# An antibody Fv on the loops of a Rieske protein

The surface covered by this antibody Fv belonged to a Rieske (2Fe-2S) protein from Nitriliruptor. It consisted of histidine-bearing loops, short strands with exposed charges, and a long loop containing tryptophan and proline.

Target sequence: MRRRSRVAVPPGTLDVAASSAVPRTPPFLEVRVAGTKVLLARRPDGSVVAFPAACPHLGQPLRKAELDGTVVTCRHHRYRYDLGDGSCVWPAGPHDEVLELHEVGEVEGRVWVRPIAARRA

Starting design: VH: QVQLVQSGAEVKKPGSSVKVSCKASGYTSSNRATHWVRQAPGQGLEWMGWIIEKYGWIQYNEKFKGRVTITADKSTSTAYMELSSLRSEDTAVYYCARADRRDEYWGQGTTVTVSS VL: DIQMTQSPSSLSASVGDRVTITCKASQNIYDALAWYQQKPGKAPKSLISSATKLDSGVPSRFSGSGSGTDFTLTISSLQPEDFATYFCQQSYDGTLTFGQGTKVEIK

All structures and effects on binding described here came from computation, not experiment. Binder residues are marked HC (heavy chain) or LC (light chain), and unmarked residues belong to the target. Numbering is sequential along each chain, without an antibody numbering scheme. Each trial edited the running best, initially the starting design.

## The long loop and the strands beside it

Trial 1 combined HC R32D, HC Y55F and LC G94K. HC Arg32 had hydrogen-bonded to His95 and the Gly93 backbone, HC Tyr55 had lain against Val71, Asp82 and Val89 with a hydrogen bond to Asp82, and LC Gly94 had grazed Arg80 and Trp90. The variant's predicted hold on the target was far weaker, and no reliable complex emerged. Aspartate cannot donate hydrogen bonds as arginine does, which may have mattered.

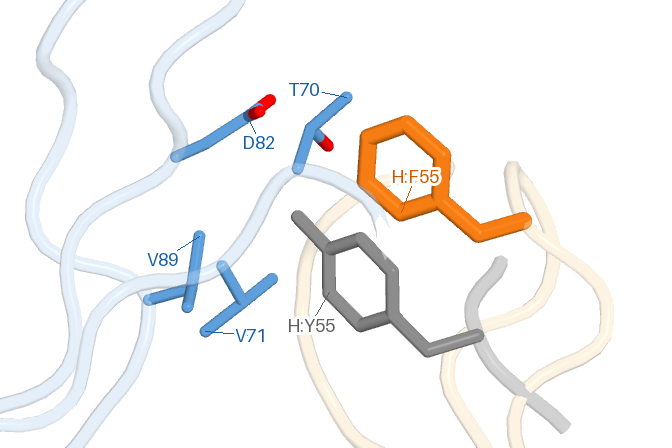
HC Y55F beside Val71, Asp82 and Val89, with the old side chain gray, the new one orange and target residues blue. Dashes in these pictures mark polar contacts in a single prediction; some don't hold up in repeat predictions, and the text doesn't count them.

Trial 2 made HC R32N, HC R102L and LC Y30K. Here HC Arg32 had bonded to the long loop, HC Arg102 had brushed Pro94, and LC Tyr30 had rested on His77. Relative to the running best, the edits seemed to strongly disfavor modelled complex formation. The binder's placement was uncertain, but shorter reach at HC 32 and loss of the ring against His77 were both plausible causes.

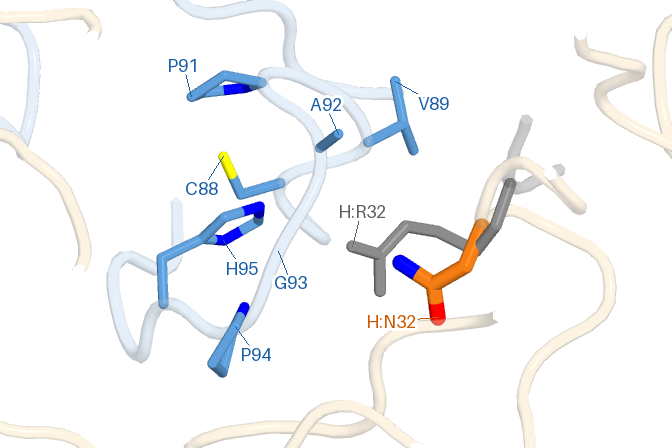
HC R32N with the target loop from Cys88 to His95.

Trial 3 introduced HC N31S, HC K54N and HC W57F. HC Asn31 had bonded to Ser87 and touched Val89, HC Lys54 had formed a salt bridge with Asp82, and HC Trp57 had covered Asp68, Val71 and Arg80. In simulations, the variant bound far less favorably. The serine made only glancing contact, the asparagine lost Asp82, and the phenylalanine missed Arg80. Shrinking all three probably loosened this edge of the interface.

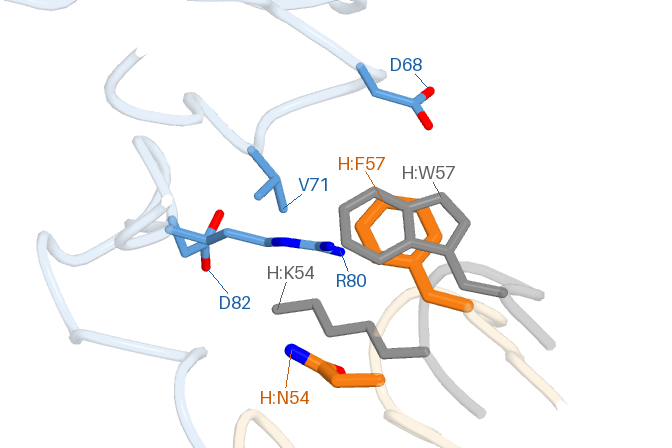
HC W57F and HC K54N near Asp68, Val71, Arg80 and Asp82.

Trial 4 examined HC Y55E, HC R102L and LC S50D. These replaced the ring over Val71, Asp82 and Val89, an arginine skimming Pro94, and a serine bonded to Tyr79. Predicted binding was greatly diminished, with no dependable arrangement of the complex. New carboxylates near Asp82 and Glu97 may have been repelled.

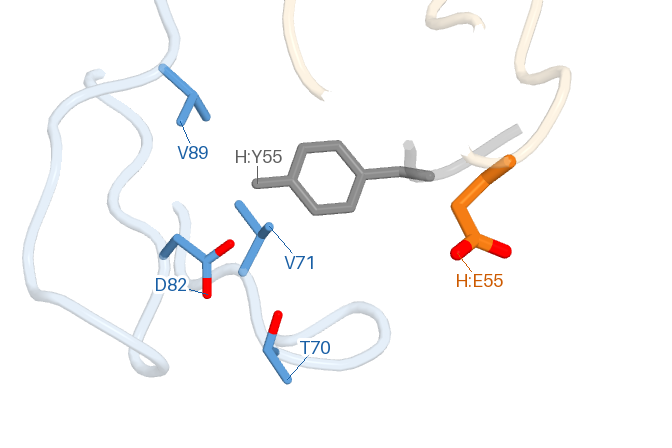
HC Y55E, superposed on the earlier design, near Val71, Asp82 and Val89.

Trial 5 brought together HC Y55G, LC D31N and LC Y92F. HC Tyr55 had covered the valine patch, LC Asp31 had bonded to His57, and LC Tyr92 had leaned on His77 and Arg78 while bonding to the His76 backbone. The computed hold was much weaker, and the model settled on no convincing pose. Removing the whole HC 55 side chain was the most drastic edit and the likeliest cause.

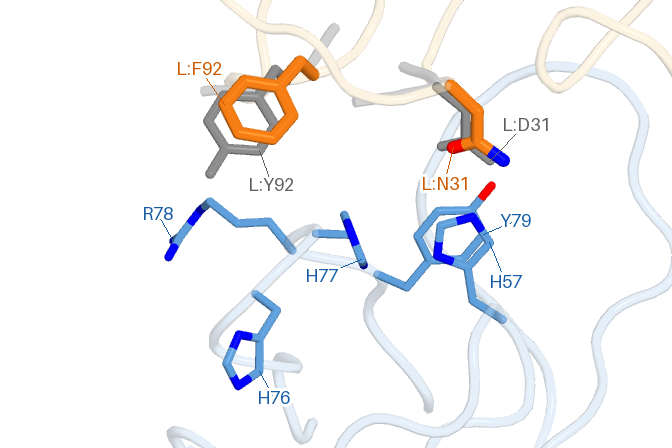
LC Y92F and LC D31N near His57, His76, His77 and Arg78.

Trial 6 combined HC N31Q, HC H35L and HC R102K. HC Asn31 had contacted Ser87 and Val89, HC His35 had lacked a steady partner, and HC Arg102 had just reached Pro94. The edits were predicted to favor complex formation, and all three entered the running best. The glutamine kept the old contacts and added hydrogen bonds to Asp82 and Asp85, while the leucine met Ala92 and the lysine stayed peripheral. Elsewhere, LC Asp93 paired with Arg78. Longer polar reach and new nonpolar contact could each have helped.

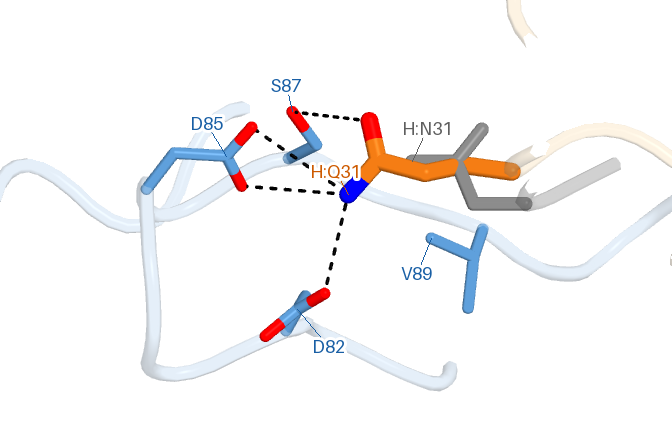
HC N31Q with Asp82, Asp85, Ser87 and Val89.

## The proline-rich turn and neighboring histidines

Trial 7 made HC K54R, HC R101Y and LC D31L. HC Lys54 had paired with Asp82, HC Arg101 had bonded to the backbones of His95 and Asp96, and LC Asp31 had bonded to His57. The modelled variant bound far less favorably than the running best. The new arginine hardly met Asp82, the tyrosine kept the His95 bond but lost the one to Asp96, and the leucine lay against His57 and Leu58. Nonpolar contact apparently could not replace the lost polar interactions, and keeping a positive charge had not preserved the salt bridge.

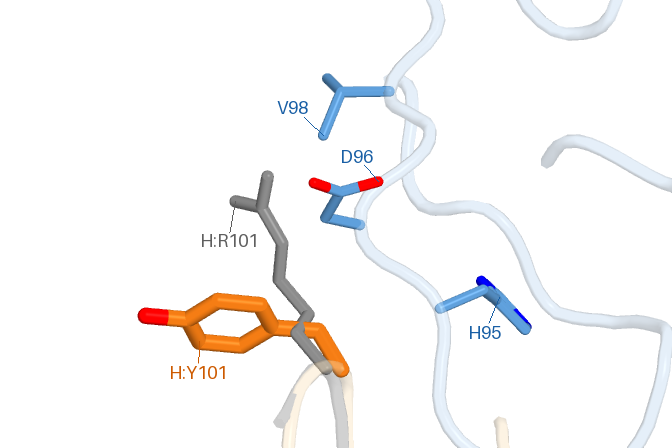
HC R101Y beside His95, Asp96 and Val98.

Trial 8 examined HC Y55F, HC K102T and LC D55E. HC Tyr55 had supplied both packing and a bond to Asp82, whereas the other two residues had only brushed Pro94. Predicted binding was essentially unaffected, and the running best stayed. The phenylalanine retained the packing without the bond, the threonine remained marginal, and the glutamate settled against Pro94. The HC 55 ring thus appeared more important than its hydroxyl, shifting suspicion in trial 1 toward the other edits.

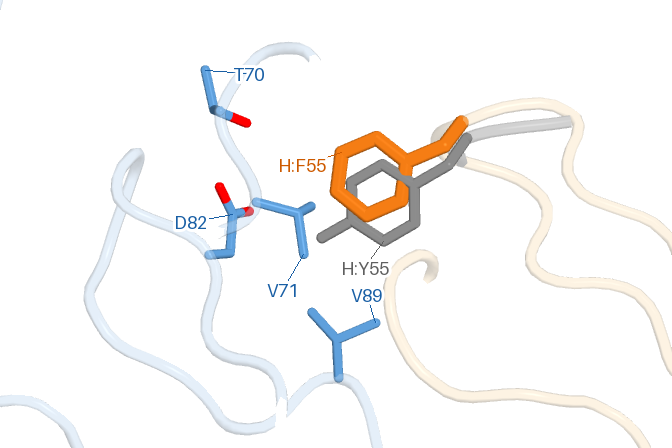
HC Y55F against Val71, Asp82 and Val89.

Trial 9 introduced HC D103N, LC I29V and LC A32I. HC Asp103 had grazed Pro94, and neither light-chain residue had touched the target consistently. The computed hold was stronger, and all three edits were carried forward. Only LC Ile32 gained contacts, fitting against His77, Tyr79 and Pro91. Its branched side chain probably filled space among these rings, although removing a negative charge at HC 103 might also have suited the acidic end of the long loop.

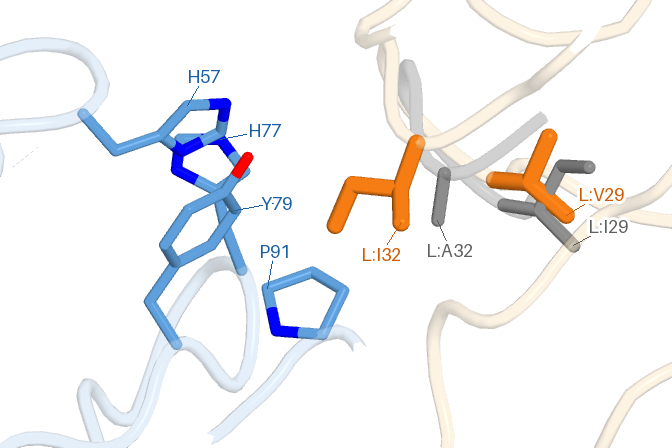
LC A32I and LC I29V, shown with His57, His77, Tyr79 and Pro91.

Trial 10 combined HC L35M, HC D100G and LC Y92K. HC Leu35 had rested on Ala92, HC Asp100 had skirted Gly93 through His95, and LC Tyr92 had lain on His77 and Arg78. The edits were predicted to disfavor the complex strongly. All three new residues made only faint contact, and HC Arg101 lost Asp96. Lysine likely made a poor substitute for a ring beside positively charged Arg78, and glycine may have loosened CDR-H3.

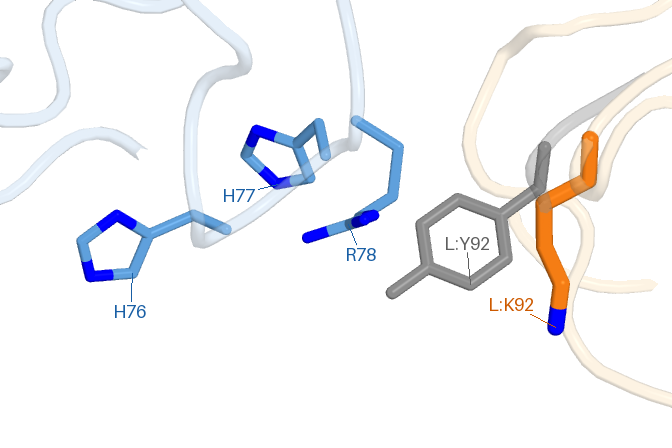
LC Y92K near His76, His77 and Arg78.

Trial 11 made HC N103G, LC S49K and LC Y92F. HC Asn103 had skimmed Pro94, the framework residue LC Ser49 had bonded to that proline's backbone, and LC Tyr92 had covered His77 and Arg78. In simulations, the variant bound about as favorably as the running best, which was retained. The glycine stayed marginal, the lysine traded the bond for packing on Pro94 and His95, and the phenylalanine preserved the ring contacts. The hydroxyl at LC 92 seemed dispensable.

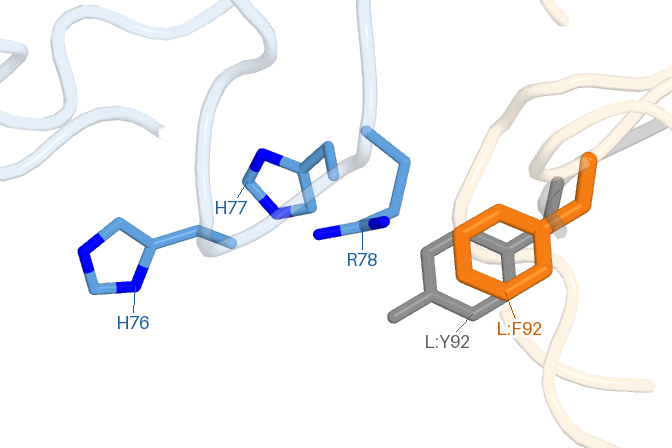
LC Y92F near His76, His77 and Arg78.

Trial 12 examined HC A99W, HC D100L and HC E104V, all in CDR-H3. HC Ala99 had sat against Gly93 and Pro94, HC Asp100 had lightly touched the same turn, and HC Glu104 had lain on Pro94. Predicted binding was diminished. The tryptophan added Ala92, the leucine lost touch, and the valine kept Pro94. However, HC Leu35 lost Ala92 and LC Ser91 lost its bond to Trp90, suggesting that the bulky indole had crowded its neighbors.

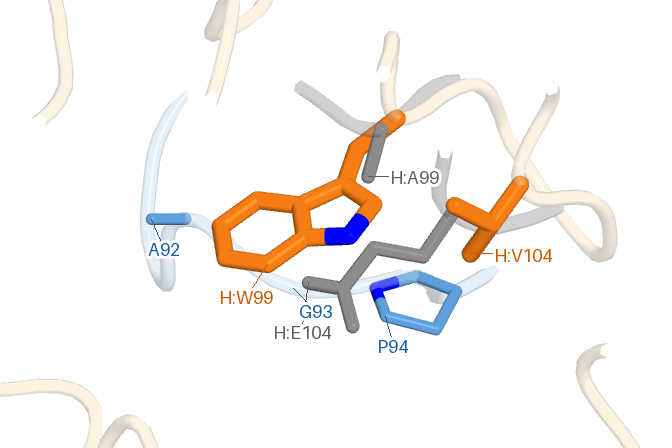
HC A99W and HC E104V beside Ala92, Gly93 and Pro94.

## The loop backbone and its acidic flank

Trial 13 introduced HC R32S, HC K54N and LC Y92D. HC Arg32 had bonded to His95 and the backbone from Pro91 to Gly93, HC Lys54 had paired with Asp82, and LC Tyr92 had covered His77 and Arg78. The predicted hold was far weaker, and no trustworthy complex was obtained. Losing separate anchors together probably explained this, though their shares could not be separated.

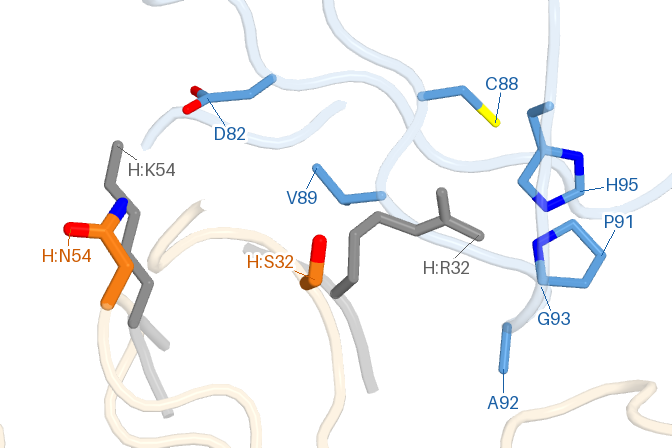
HC R32S and HC K54N with Asp82 and the loop from Cys88 to His95.

Trial 14 combined HC S30P, LC S50R and LC D55Q. HC Ser30 had no lasting contact, while LC Ser50 and LC Asp55 had only grazed Tyr79 and Pro94, respectively. The edits seemed to favor the modelled complex, and all three joined the running best. LC Arg50 lay along His57, bonded to its backbone and formed a salt bridge with Glu97. The glutamine rested on Pro94 and the proline made no steady contact. HC Gln31 lost its aspartate partners and HC Leu35 lost Ala92, but better charge matching near Glu97 plausibly outweighed this.

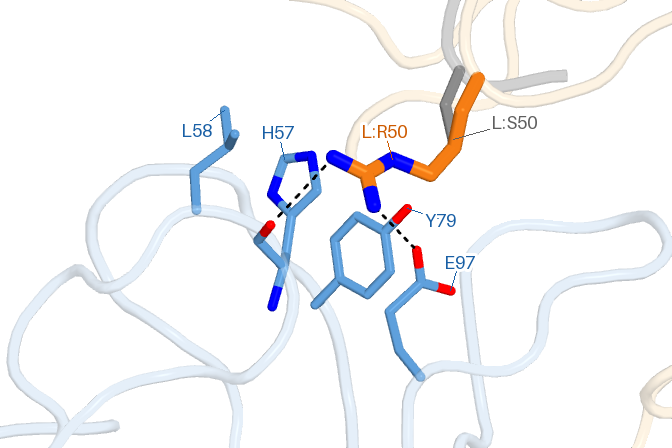
LC S50R among His57, Leu58, Tyr79 and Glu97.

Trial 15 made HC R32S, HC K102I and the reversion LC R50S. HC Arg32 had bonded to the backbones of Cys88, Val89, Pro91 and Gly93, HC Lys102 had brushed Pro94, and LC Arg50 had linked His57 and Glu97. The variant was computed to bind less favorably. HC Ser32 lost the target, LC Ser50 scarcely reached Tyr79 and Glu97, and the isoleucine remained peripheral. The serines were presumably too short to replace the arginines' bonds.

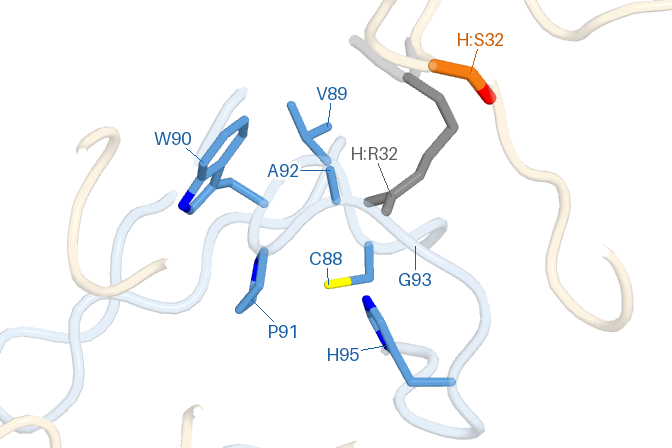
HC R32S beside the target loop from Cys88 to His95.

Trial 16 examined HC W50Y, LC I32Y and LC S91Y. HC Trp50 had rested on Trp90, LC Ile32 had met Tyr79 and Pro91, and LC Ser91 had both touched and bonded to Trp90 and Ala92. Predicted binding was greatly diminished. The binder shifted, with HC Tyr50 bonding to Arg80, LC Tyr32 to His57 and Glu97, and LC Tyr91 to Tyr79, while HC Gln31 lost Ser87 and Val89. The larger light-chain residues probably forced a poorer overall fit despite these new bonds.

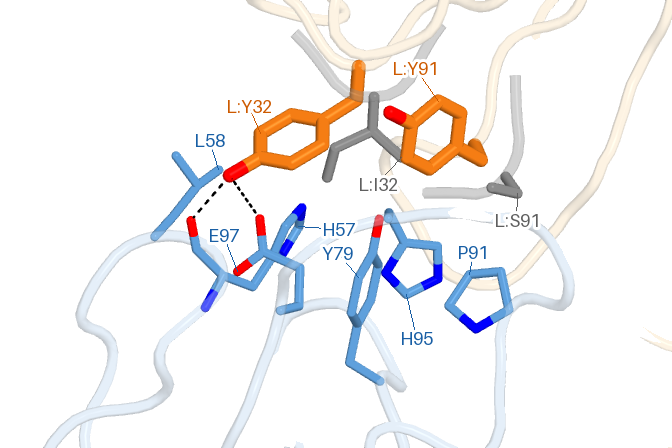
LC I32Y and LC S91Y, with the designs superposed, near His57, Tyr79, Pro91, His95 and Glu97.

## The interface as a whole

The best design came from trial 14. It had a confidently modelled interface and was predicted to bind far better than the starting design. It carried HC S30P, N31Q, H35L, R102K and D103N, together with LC I29V, A32I, S50R and D55Q.

Final design: VH: QVQLVQSGAEVKKPGSSVKVSCKASGYTSPQRATLWVRQAPGQGLEWMGWIIEKYGWIQYNEKFKGRVTITADKSTSTAYMELSSLRSEDTAVYYCARADRKNEYWGQGTTVTVSS VL: DIQMTQSPSSLSASVGDRVTITCKASQNVYDILAWYQQKPGKAPKSLISRATKLQSGVPSRFSGSGSGTDFTLTISSLQPEDFATYFCQQSYDGTLTFGQGTKVEIK

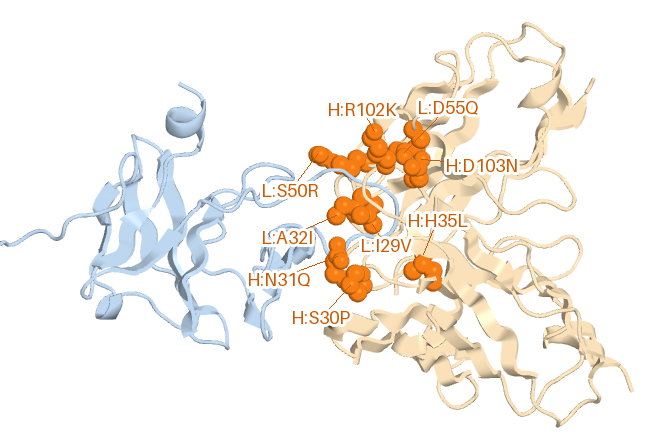
The whole final complex, with the target pale blue, the binder pale orange and side chains that differ from the start as orange spheres.

Because edits came in groups, preferences at single positions remained inferences. The predictions favored long, positively charged side chains at the polar sites: HC Arg32 on the long loop's backbone, HC Lys54 at Asp82, HC Arg101 by Asp96, and LC Arg50 between His57 and Glu97. HC Gln31 and LC Asp31 supplied hydrogen bonds to Ser87 and His57, respectively.

They also favored aromatic rings at HC 55 over Val71 and Val89 and at LC 92 over His77 and Arg78, with either tyrosine or phenylalanine tolerated. HC Trp50 on Trp90 and HC Trp57 on Asp68 and Val71 extended this packing. Close to the proline-rich turn, the preferred fit used a branched aliphatic residue at LC 32 and small residues at HC 99 and LC 91. The predictions argued against adding bulk there, shortening the basic anchors, removing the rings, or placing negative charge near Asp82 and Glu97.